# Shaping a nanobody against an Actinomycetota DNA methyltransferase

Target, a DNA methyltransferase (possibly a single domain): MRDPSVRDERVLAVVSLVPPGNLVSYGDIAELLGECGFSCTARQVARALSEFGSSVPWWRVVQSGGTLAEQVLARARESLAAEGVVTDGRRVDLKGRRWHPDLDEVRAALAGSGLL

Starting nanobody, numbered sequentially along the chain: EVQLVESGGGLVQPGGSLRLSCAASGFLFWIYYMSWVRQAPGKGLEWVAVISHDGSETDYVDSVKGRFTISRDNAKKSLYLQMNSLRAEDTAVYYCARGGPKMSRDLSDLKVRGQGTLVTVSS

Predicted complex (target, then binder):
Amino acid sequence: MRDPSVRDERVLAVVSLVPPGNLVSYGDIAELLGECGFSCTARQVARALSEFGSSVPWWRVVQSGGTLAEQVLARARESLAAEGVVTDGRRVDLKGRRWHPDLDEVRAALAGSGLL
Amino acid sequence: EVQLVESGGGLVQPGGSLRLSCAASGFLFWIYYMSWVRQAPGKGLEWVAVISHDGSETDYVDSVKGRFTISRDNAKKSLYLQMNSLRAEDTAVYYCARGGPKMSRDLSDLKVRGQGTLVTVSS
């Protein structure tokens, strides 16, 4: 198993900031990192969460359009329900629950872990 | 830069106790399993204990079970080793080591280590 890269750590740090009951897309995480000056794609976010995401609230990160991946649906639904987020089949209300952080908050979290 | 800085070592009588601390910086501390390893004079490294990223899982080498307790404080980015009922054979330099995202007792997975802190158990 490979060690997490700095990019992986940045992804995990930002995902850890998503509050209970809030949602983001993989692209949202990539865009936030891009706004902080770090190149990142939605695919790279997905890889980081797949390989290293067990310690962060990965269930709050969904596909664009608010779709949960089939292979994680049951686990994600359970965690989301505990936070008051209703699923309809594979869908959640991404638009209504989208997390909109202050970019300075994101930068501060990265700085606190030595990731800037 | 990634840094691990151990402290709390010293001279103690057999049967005594010490608490080792490790301050971590430069990496996302709470996503990693963390370990203590030690090196007795003239010997190779020995894995001592490991703790999961959230502290829910721990494991120890048989010779220290029941006497040593590993713990962590993710908010303070700190790792600890409480050592009770110390014996002469516990004399070693103790190192804080960063593991990977999964539990491992394998020394080859413990590449990032600090400078160490010396524990001497002697009458």
């Amino acid at each position: 198993m490979r060690d997490p890269s700095v990019r992986d750590e940045r992804v995990l740090a930002v995902v850890s900031l998503v509050p209970p009951g809030n949602l983001v897309s993989y692209g949202d995480i990539a865009e936030l990192l891009g706004e902080c000056g770090f190149s990142c794609t939605a695919r790279q976010v997905a890889r980081a969460l797949s390989e290293f995401g067990s310690s962060v609230p990965w269930w709050r990160v969904v596909q664009s359009g608010g779709t949960l991946a089939e292979q994680v649906l049951a686990r994600a639904r359970e965690s989301l329900a505990a936070e008051g987020v209703v699923t309809d089949g594979r869908r959640v209300d991404l638009k209504g629950r989208r997390w909109h952080p202050d970019l300075d908050e994101v930068r501060a979290a990265l700085a606190g872990s030595g990731l800037l | 830069e990634v840094q691990l800085v151990e402290s709390g070592g010293g001279l103690v009588q057999p049967g005594g106790s010490l608490r080792l601390s490790c301050a971590a910086s430069g990496f996302l501390f709470w996503i990693y399993y963390m370990s203590w390893v030690r090196q007795a004079p003239g010997k190779g490294l020995e894995w001592v204990a490991v703790i999961s990223h959230d502290g829910s899982e721990t494991d120890y080498v048989d010779s220290v079970k029941g006497r040593f307790t590993i713990s962590r404080d993710n908010a303070k980015k700190s790792l600890y080793l409480q050592m009770n009922s110390l014996r002469a054979e516990d004399t070693a330099v103790y190192y804080c080591a960063r593991g990977g995202p999964k539990m491992s007792r394998d020394l080859s997975d413990l590449k990032v280590r600090g400078q160490g802190t010396l524990v001497t158990v002697s009458s």

All structures and binding changes here are computer predictions, not laboratory measurements.

## Step 1. Arginine 98 to proline

We edit binder arginine 98, a CDR3 residue that grazes target Glu9, to proline. The modelled complex seems far more loosely bound. No reliable pose emerges; proline may distort the base of the loop, and it removes a positive charge near acidic Glu9.

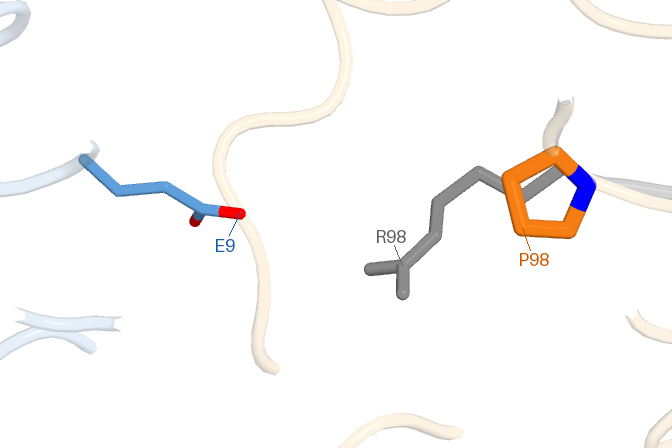
Arginine 98 (old side chain, gray) to proline (new, orange), beside target Glu9 (blue). The close-ups each come from a single predicted structure, whose polar contacts are dashed; the text goes by what most predictions agree on, which may be fewer bonds.

## Step 2. Proline 101 to isoleucine

In CDR3, Pro101 rests on target Met1 and Phe52. Compared with the starting design, isoleucine produces tighter predicted binding, and this design becomes the template for further edits. Ile101 keeps both contacts and adds target Pro4, although binder Ile31 leaves target Glu9. The branched side chain probably covers this nonpolar patch more fully.

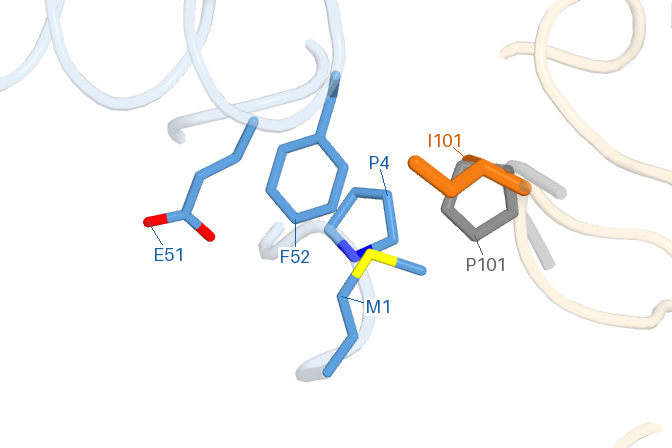
Proline 101 to isoleucine, with target Met1, Pro4 and Phe52.

## Step 3. Tryptophan 30 to leucine

Trp30 in CDR1 lies against target Ser16, Ser55 and Val56. For leucine, the model expects binding to rise, so the edit joins the template. Leu30 only brushes those residues. Perhaps the bulky indole crowds this partly polar surface: more contact need not mean a better fit.

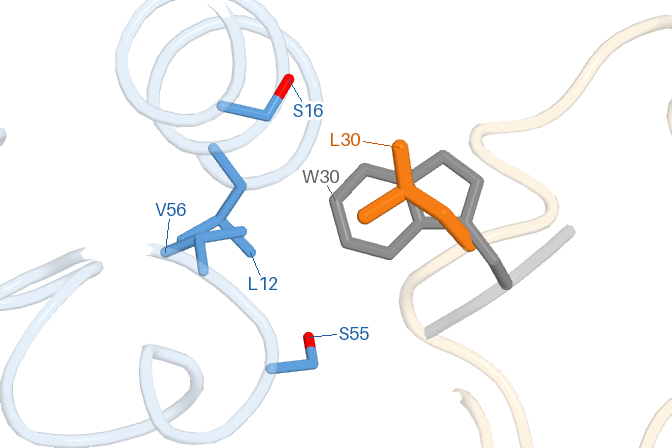
Tryptophan 30 to leucine, with target Ser16, Ser55 and Val56.

## Step 4. Phenylalanine 27 to glutamate

Phe27 in CDR1 hydrogen-bonds to target Ser113, backbone to backbone. With glutamate, the binder is predicted to grip far worse. The pose shifts, that bond disappears, and binder Leu28 loses target Glu9 and Leu12. The ring may help hold CDR1 in shape.

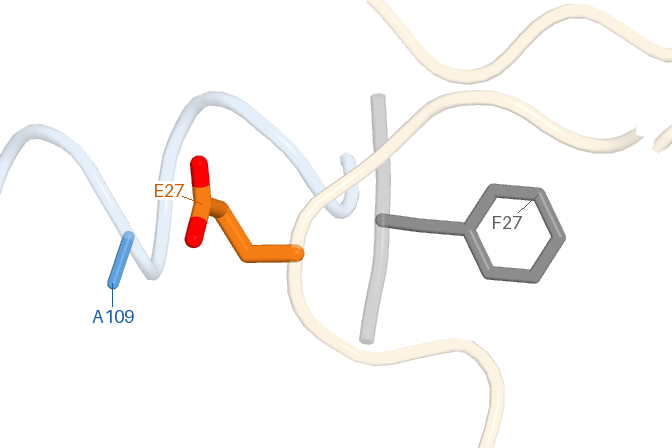
Phenylalanine 27 to glutamate near target Ala109, with the old binder overlaid on the new pose.

## Step 5. Tyrosine 32 to arginine

Tyr32 in CDR1 sits against target Pro4 and Glu9 and hydrogen-bonds to the latter. With arginine, the modelled complex seems more loosely bound. Arg32 hardly reaches Glu9, and binder Leu28 loses its backbone bond there, though hydrogen bonds form elsewhere. Opposite charge apparently cannot replace a well-placed ring and hydroxyl.

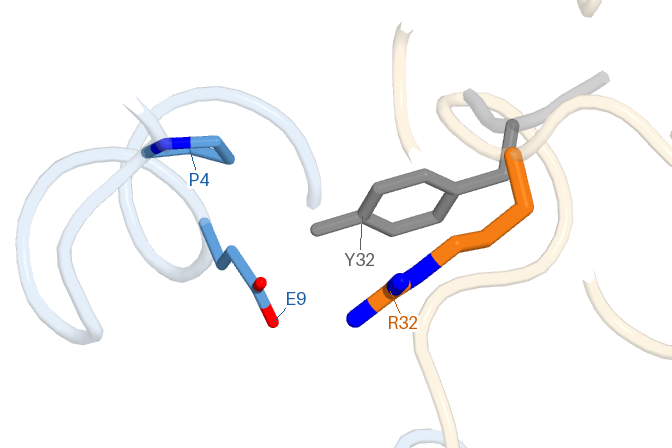
Tyrosine 32 to arginine, with target Pro4 and Glu9.

## Step 6. Leucine 28 to tryptophan

Leu28 in CDR1 nestles against Glu9, Leu12 and Ala13 on a target helix, its backbone hydrogen-bonded to Glu9. Against the template, tryptophan produces far looser predicted binding. The model cannot place the binder confidently, perhaps because the indole is too large here.

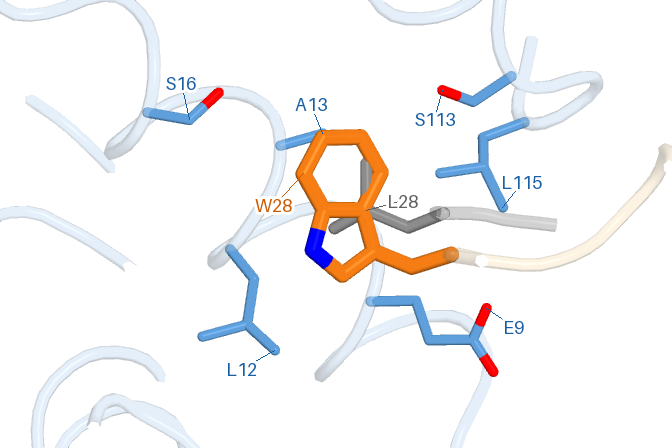
Leucine 28 to tryptophan, with target Glu9, Leu12 and Ala13.

## Step 7. Isoleucine 31 to tyrosine

Ile31 in CDR1 touches target Pro4 and Leu12. For tyrosine, the model expects binding to fall sharply. There is no dependable pose to inspect, but a long, polar-tipped ring may not fit this nonpolar spot.

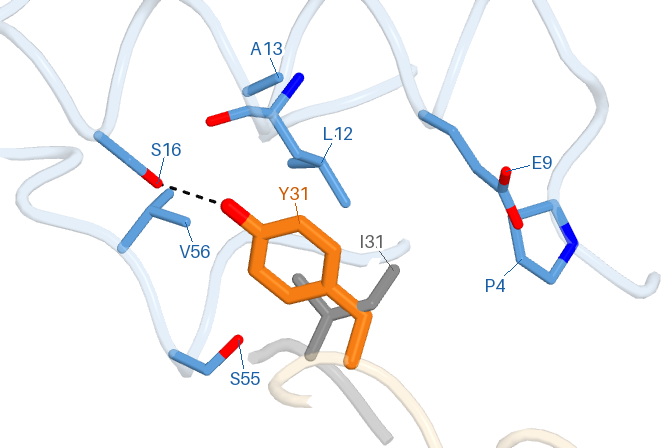
Isoleucine 31 to tyrosine, with target Pro4, Glu9 and Leu12.

## Step 8. Histidine 53 to proline

His53 in CDR2 leans on target Ser55. With proline, the binder is predicted to grip better, and Pro53 joins Leu30 and Ile101 in the template. The contact is unchanged and does not explain the gain. Proline restricts the backbone, so it may steady a useful loop shape.

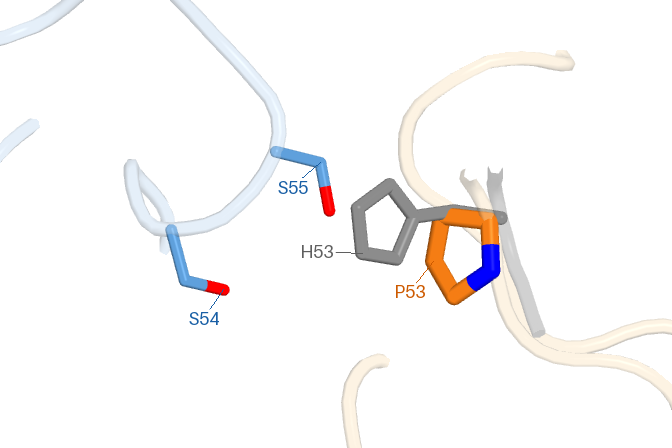
Histidine 53 to proline, with target Ser54 and Ser55.

## Step 9. Proline 53 to leucine

Binder Pro53, against target Ser55, now becomes leucine. The modelled complex seems far more loosely bound. Leu53 still meets Ser55, and binder Leu30 gains packing and a backbone hydrogen bond there. The contacts leave the drop unexplained; lost loop rigidity is one possibility.

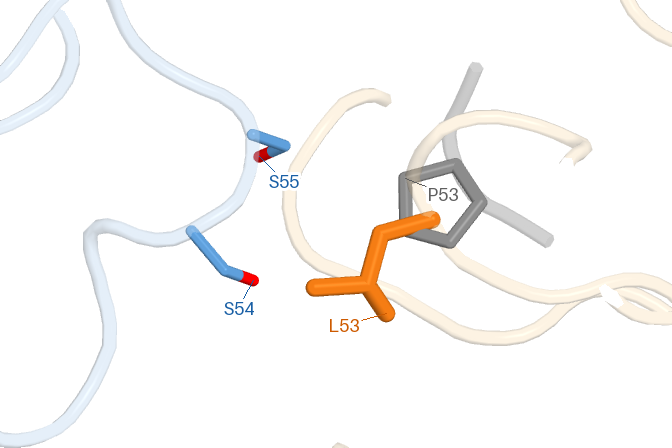
Proline 53 to leucine, with target Ser54 and Ser55.

## Step 10. Leucine 28 to tryptophan, alongside Pro53

Binder Leu28 still touches target Glu9, Leu12 and Ala13. Compared with the current template, tryptophan produces far looser predicted binding. This time a pose forms: Trp28 keeps those contacts and adds target Ser16 and Ser113. However, the backbone bond to Ser113 slips from binder Phe27 to Gly26, and Pro53 leaves target Ser55, suggesting that the bulk displaces the loops.

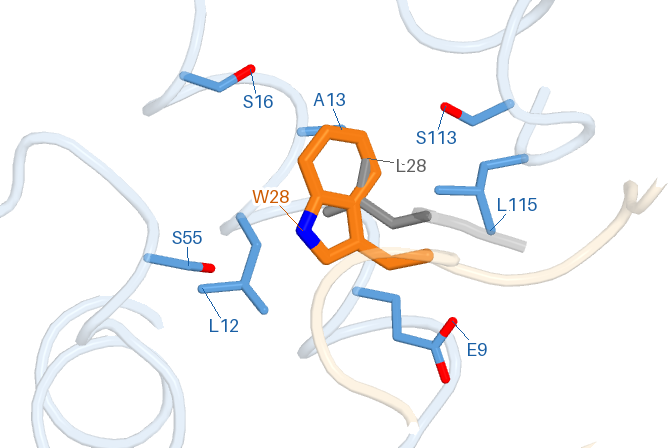
Leucine 28 to tryptophan, with target Glu9, Leu12, Ala13, Ser16 and Ser113.

## Step 11. Leucine 28 to asparagine

The same helix-facing leucine becomes asparagine, which is similar in size but polar. The model expects binding to fall steeply. In a shifted pose, Asn28 trades leucine's contacts for hydrogen bonds to target Ser16 and Ser113. These probably cannot repay the lost nonpolar packing.

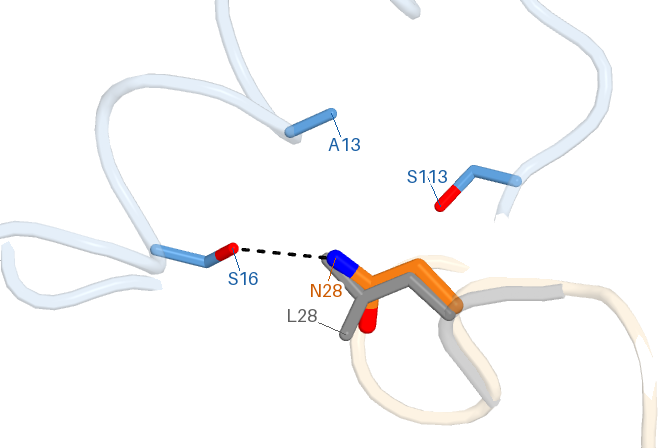
Leucine 28 to asparagine near target Ala13, Ser16 and Ser113, with the old binder overlaid on the new pose.

## Step 12. Proline 53 to tyrosine

Tyrosine replaces the CDR2 proline that touches target Ser55. The binder is predicted to grip worse. Yet Tyr53 reaches both target Ser54 and Ser55, and binder Lys111 gains a salt bridge to target Asp3. Proline's backbone constraint may matter more than these additions.

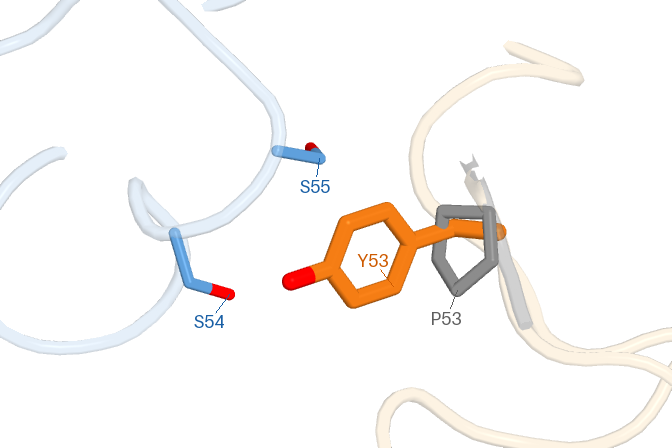
Proline 53 to tyrosine, with target Ser54 and Ser55.

## Step 13. Leucine 28 to tyrosine

Binder Leu28, on target Glu9, Leu12 and Ala13, becomes tyrosine. The modelled complex seems much more loosely bound. Tyr28 retains those partners, touches target Leu115 and hydrogen-bonds to target Ser16, but binder Phe27 loses its backbone bond to target Ser113. As with tryptophan, a large ring seems to push CDR1 out of position.

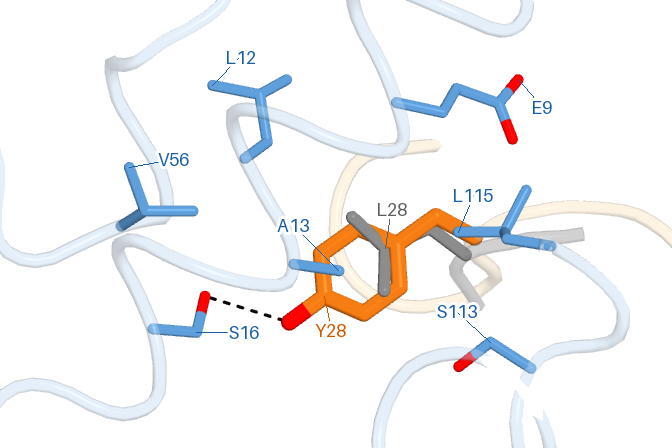
Leucine 28 to tyrosine, with target Leu12, Ser16, Ser113 and Leu115.

## Step 14. Glycine 26 to arginine

Gly26 in CDR1 skims target Ser113 and Gly114. Relative to the template, arginine produces far looser predicted binding. Arg26 makes only glancing contact, and at target Ser55, binder Leu30 gains packing while Pro53 loses it. The loop may need backbone angles that glycine adopts most easily.

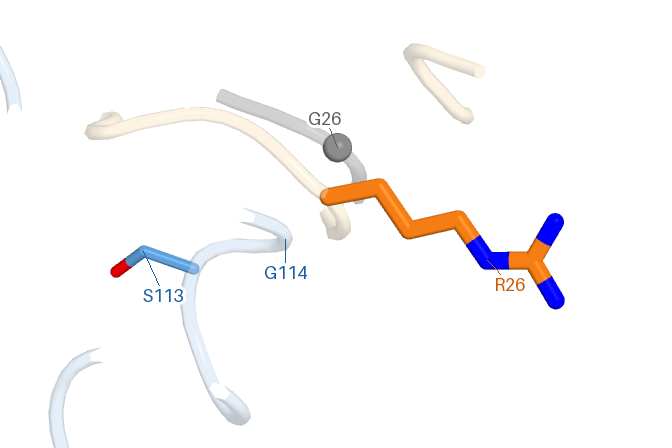
Glycine 26 to arginine, with target Ser113 and Gly114.

## Step 15. Arginine 98 to asparagine

Binder Arg98 lightly touches target Glu9. For asparagine, the model expects binding to fall a long way. Asn98 has no lasting target contact, the pose shifts, and CDR1 loses its backbone bonds to target Glu9 and Ser113. Together with step 1, this suggests that arginine's charge or reach helps organize the interface.

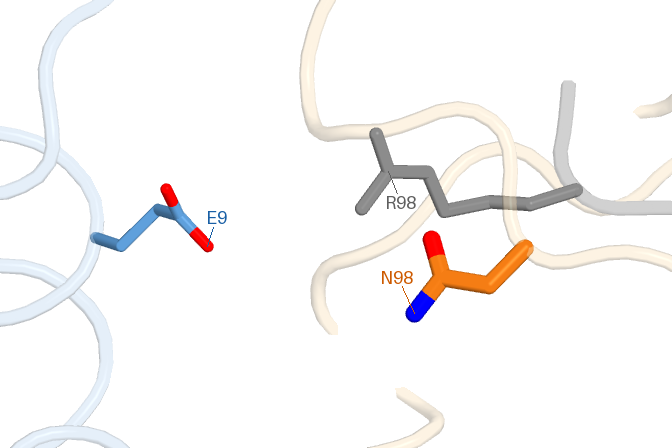
Arginine 98 to asparagine, with target Glu9.

## Step 16. Phenylalanine 27 to tryptophan

Binder Phe27 meets target Ser113 through its backbone. With tryptophan, the predicted grip is far worse. The hydrogen bond survives, so the contacts offer no explanation. Since glutamate also fares badly, the loop may depend on phenylalanine's particular shape.

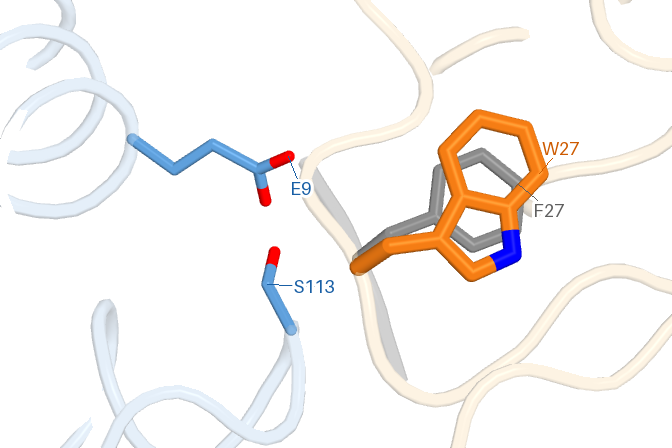
Phenylalanine 27 to tryptophan, with target Glu9 and Ser113.

## Step 17. Leucine 28 to phenylalanine

Phenylalanine replaces binder Leu28 against target Glu9, Leu12 and Ala13. The modelled complex seems more loosely bound, though the loss is smaller than for the other edits here. Phe28 keeps all of leucine's contacts; a flat ring may simply match the helix less well.

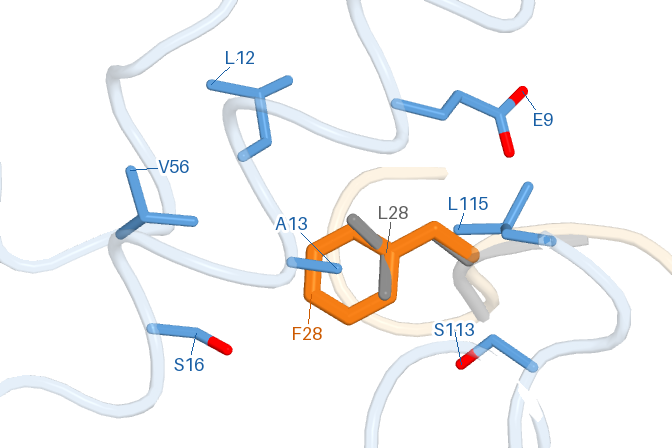
Leucine 28 to phenylalanine, with target Glu9, Leu12 and Ala13.

## Step 18. Aspartate 109 to serine

Asp109 in CDR3 has no persistent contact with the target. Serine produces predicted binding about equivalent to the template's, and the edit is not kept. Ser109 also stays clear of the target, which probably explains the indifference.

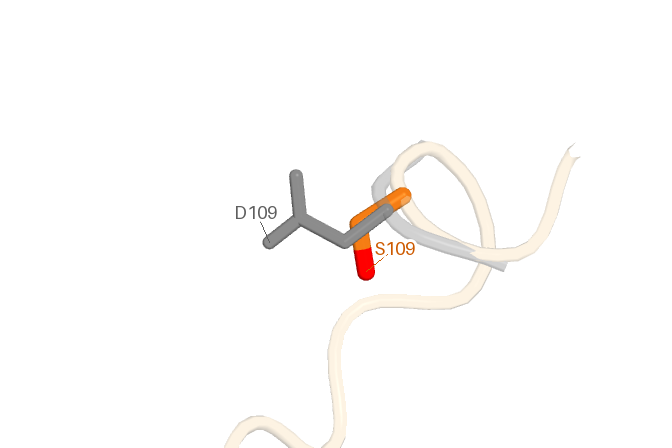
Aspartate 109 to serine, with no target residue near enough to draw.

## Step 19. Tyrosine 32 to asparagine

Binder Tyr32 touches target Pro4 and hydrogen-bonds to target Glu9. For asparagine, the model expects binding to fall sharply. Asn32 finds no steady partner, binder Leu28 loses its bond to Glu9, and Ile31 leaves target Leu12. Arginine brings the same neighbouring losses, so tyrosine likely braces this stretch of CDR1.

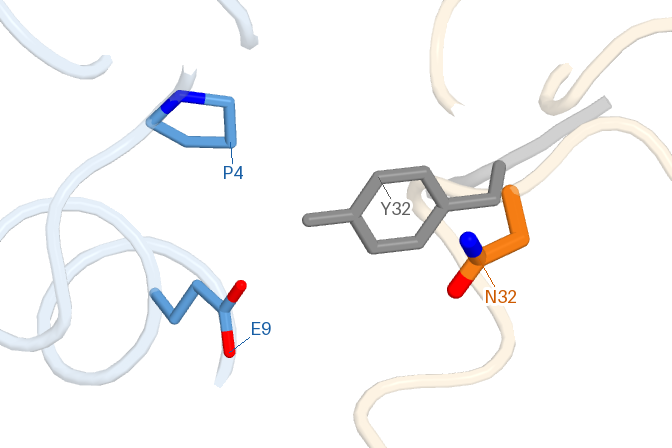
Tyrosine 32 to asparagine, with target Pro4 and Glu9.

## What this target wants from a binder

The best design is the template from step 8, carrying tryptophan 30 to leucine, histidine 53 to proline and proline 101 to isoleucine. Its interface is confidently modelled, and it is predicted to bind far better than the start.

Its sequence: EVQLVESGGGLVQPGGSLRLSCAASGFLFLIYYMSWVRQAPGKGLEWVAVISPDGSETDYVDSVKGRFTISRDNAKKSLYLQMNSLRAEDTAVYYCARGGIKMSRDLSDLKVRGQGTLVTVSS

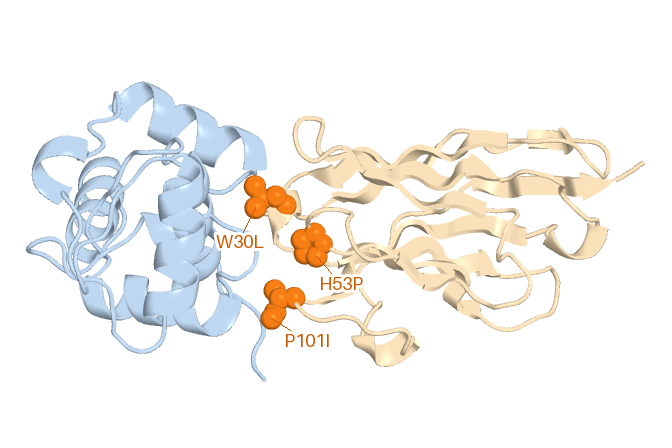
The final complex, with the target pale blue, the binder pale orange and the changed side chains as orange spheres.

The predictions favor an interface carried largely by the binder's CDR1. Branched nonpolar side chains suit position 28, against target Glu9, Leu12 and Ala13, and position 31, against target Pro4 and Leu12. Position 32 calls for tyrosine's ring and hydroxyl at Glu9, while the backbones of Phe27 and Leu28 bond to target Ser113 and Glu9, respectively. In CDR3, isoleucine at 101 suits the target's nonpolar Met1, Pro4 and Phe52, with binder Lys102 also touching Met1.

Around this core, the predictions favor leucine over tryptophan at 30, proline at 53, and keeping Gly26, Phe27 and Arg98, possibly for their effects on loop shape. They argue against aromatic rings or asparagine at 28, tyrosine at 31, and edits that add peripheral contacts at the expense of CDR1's backbone hydrogen bonds.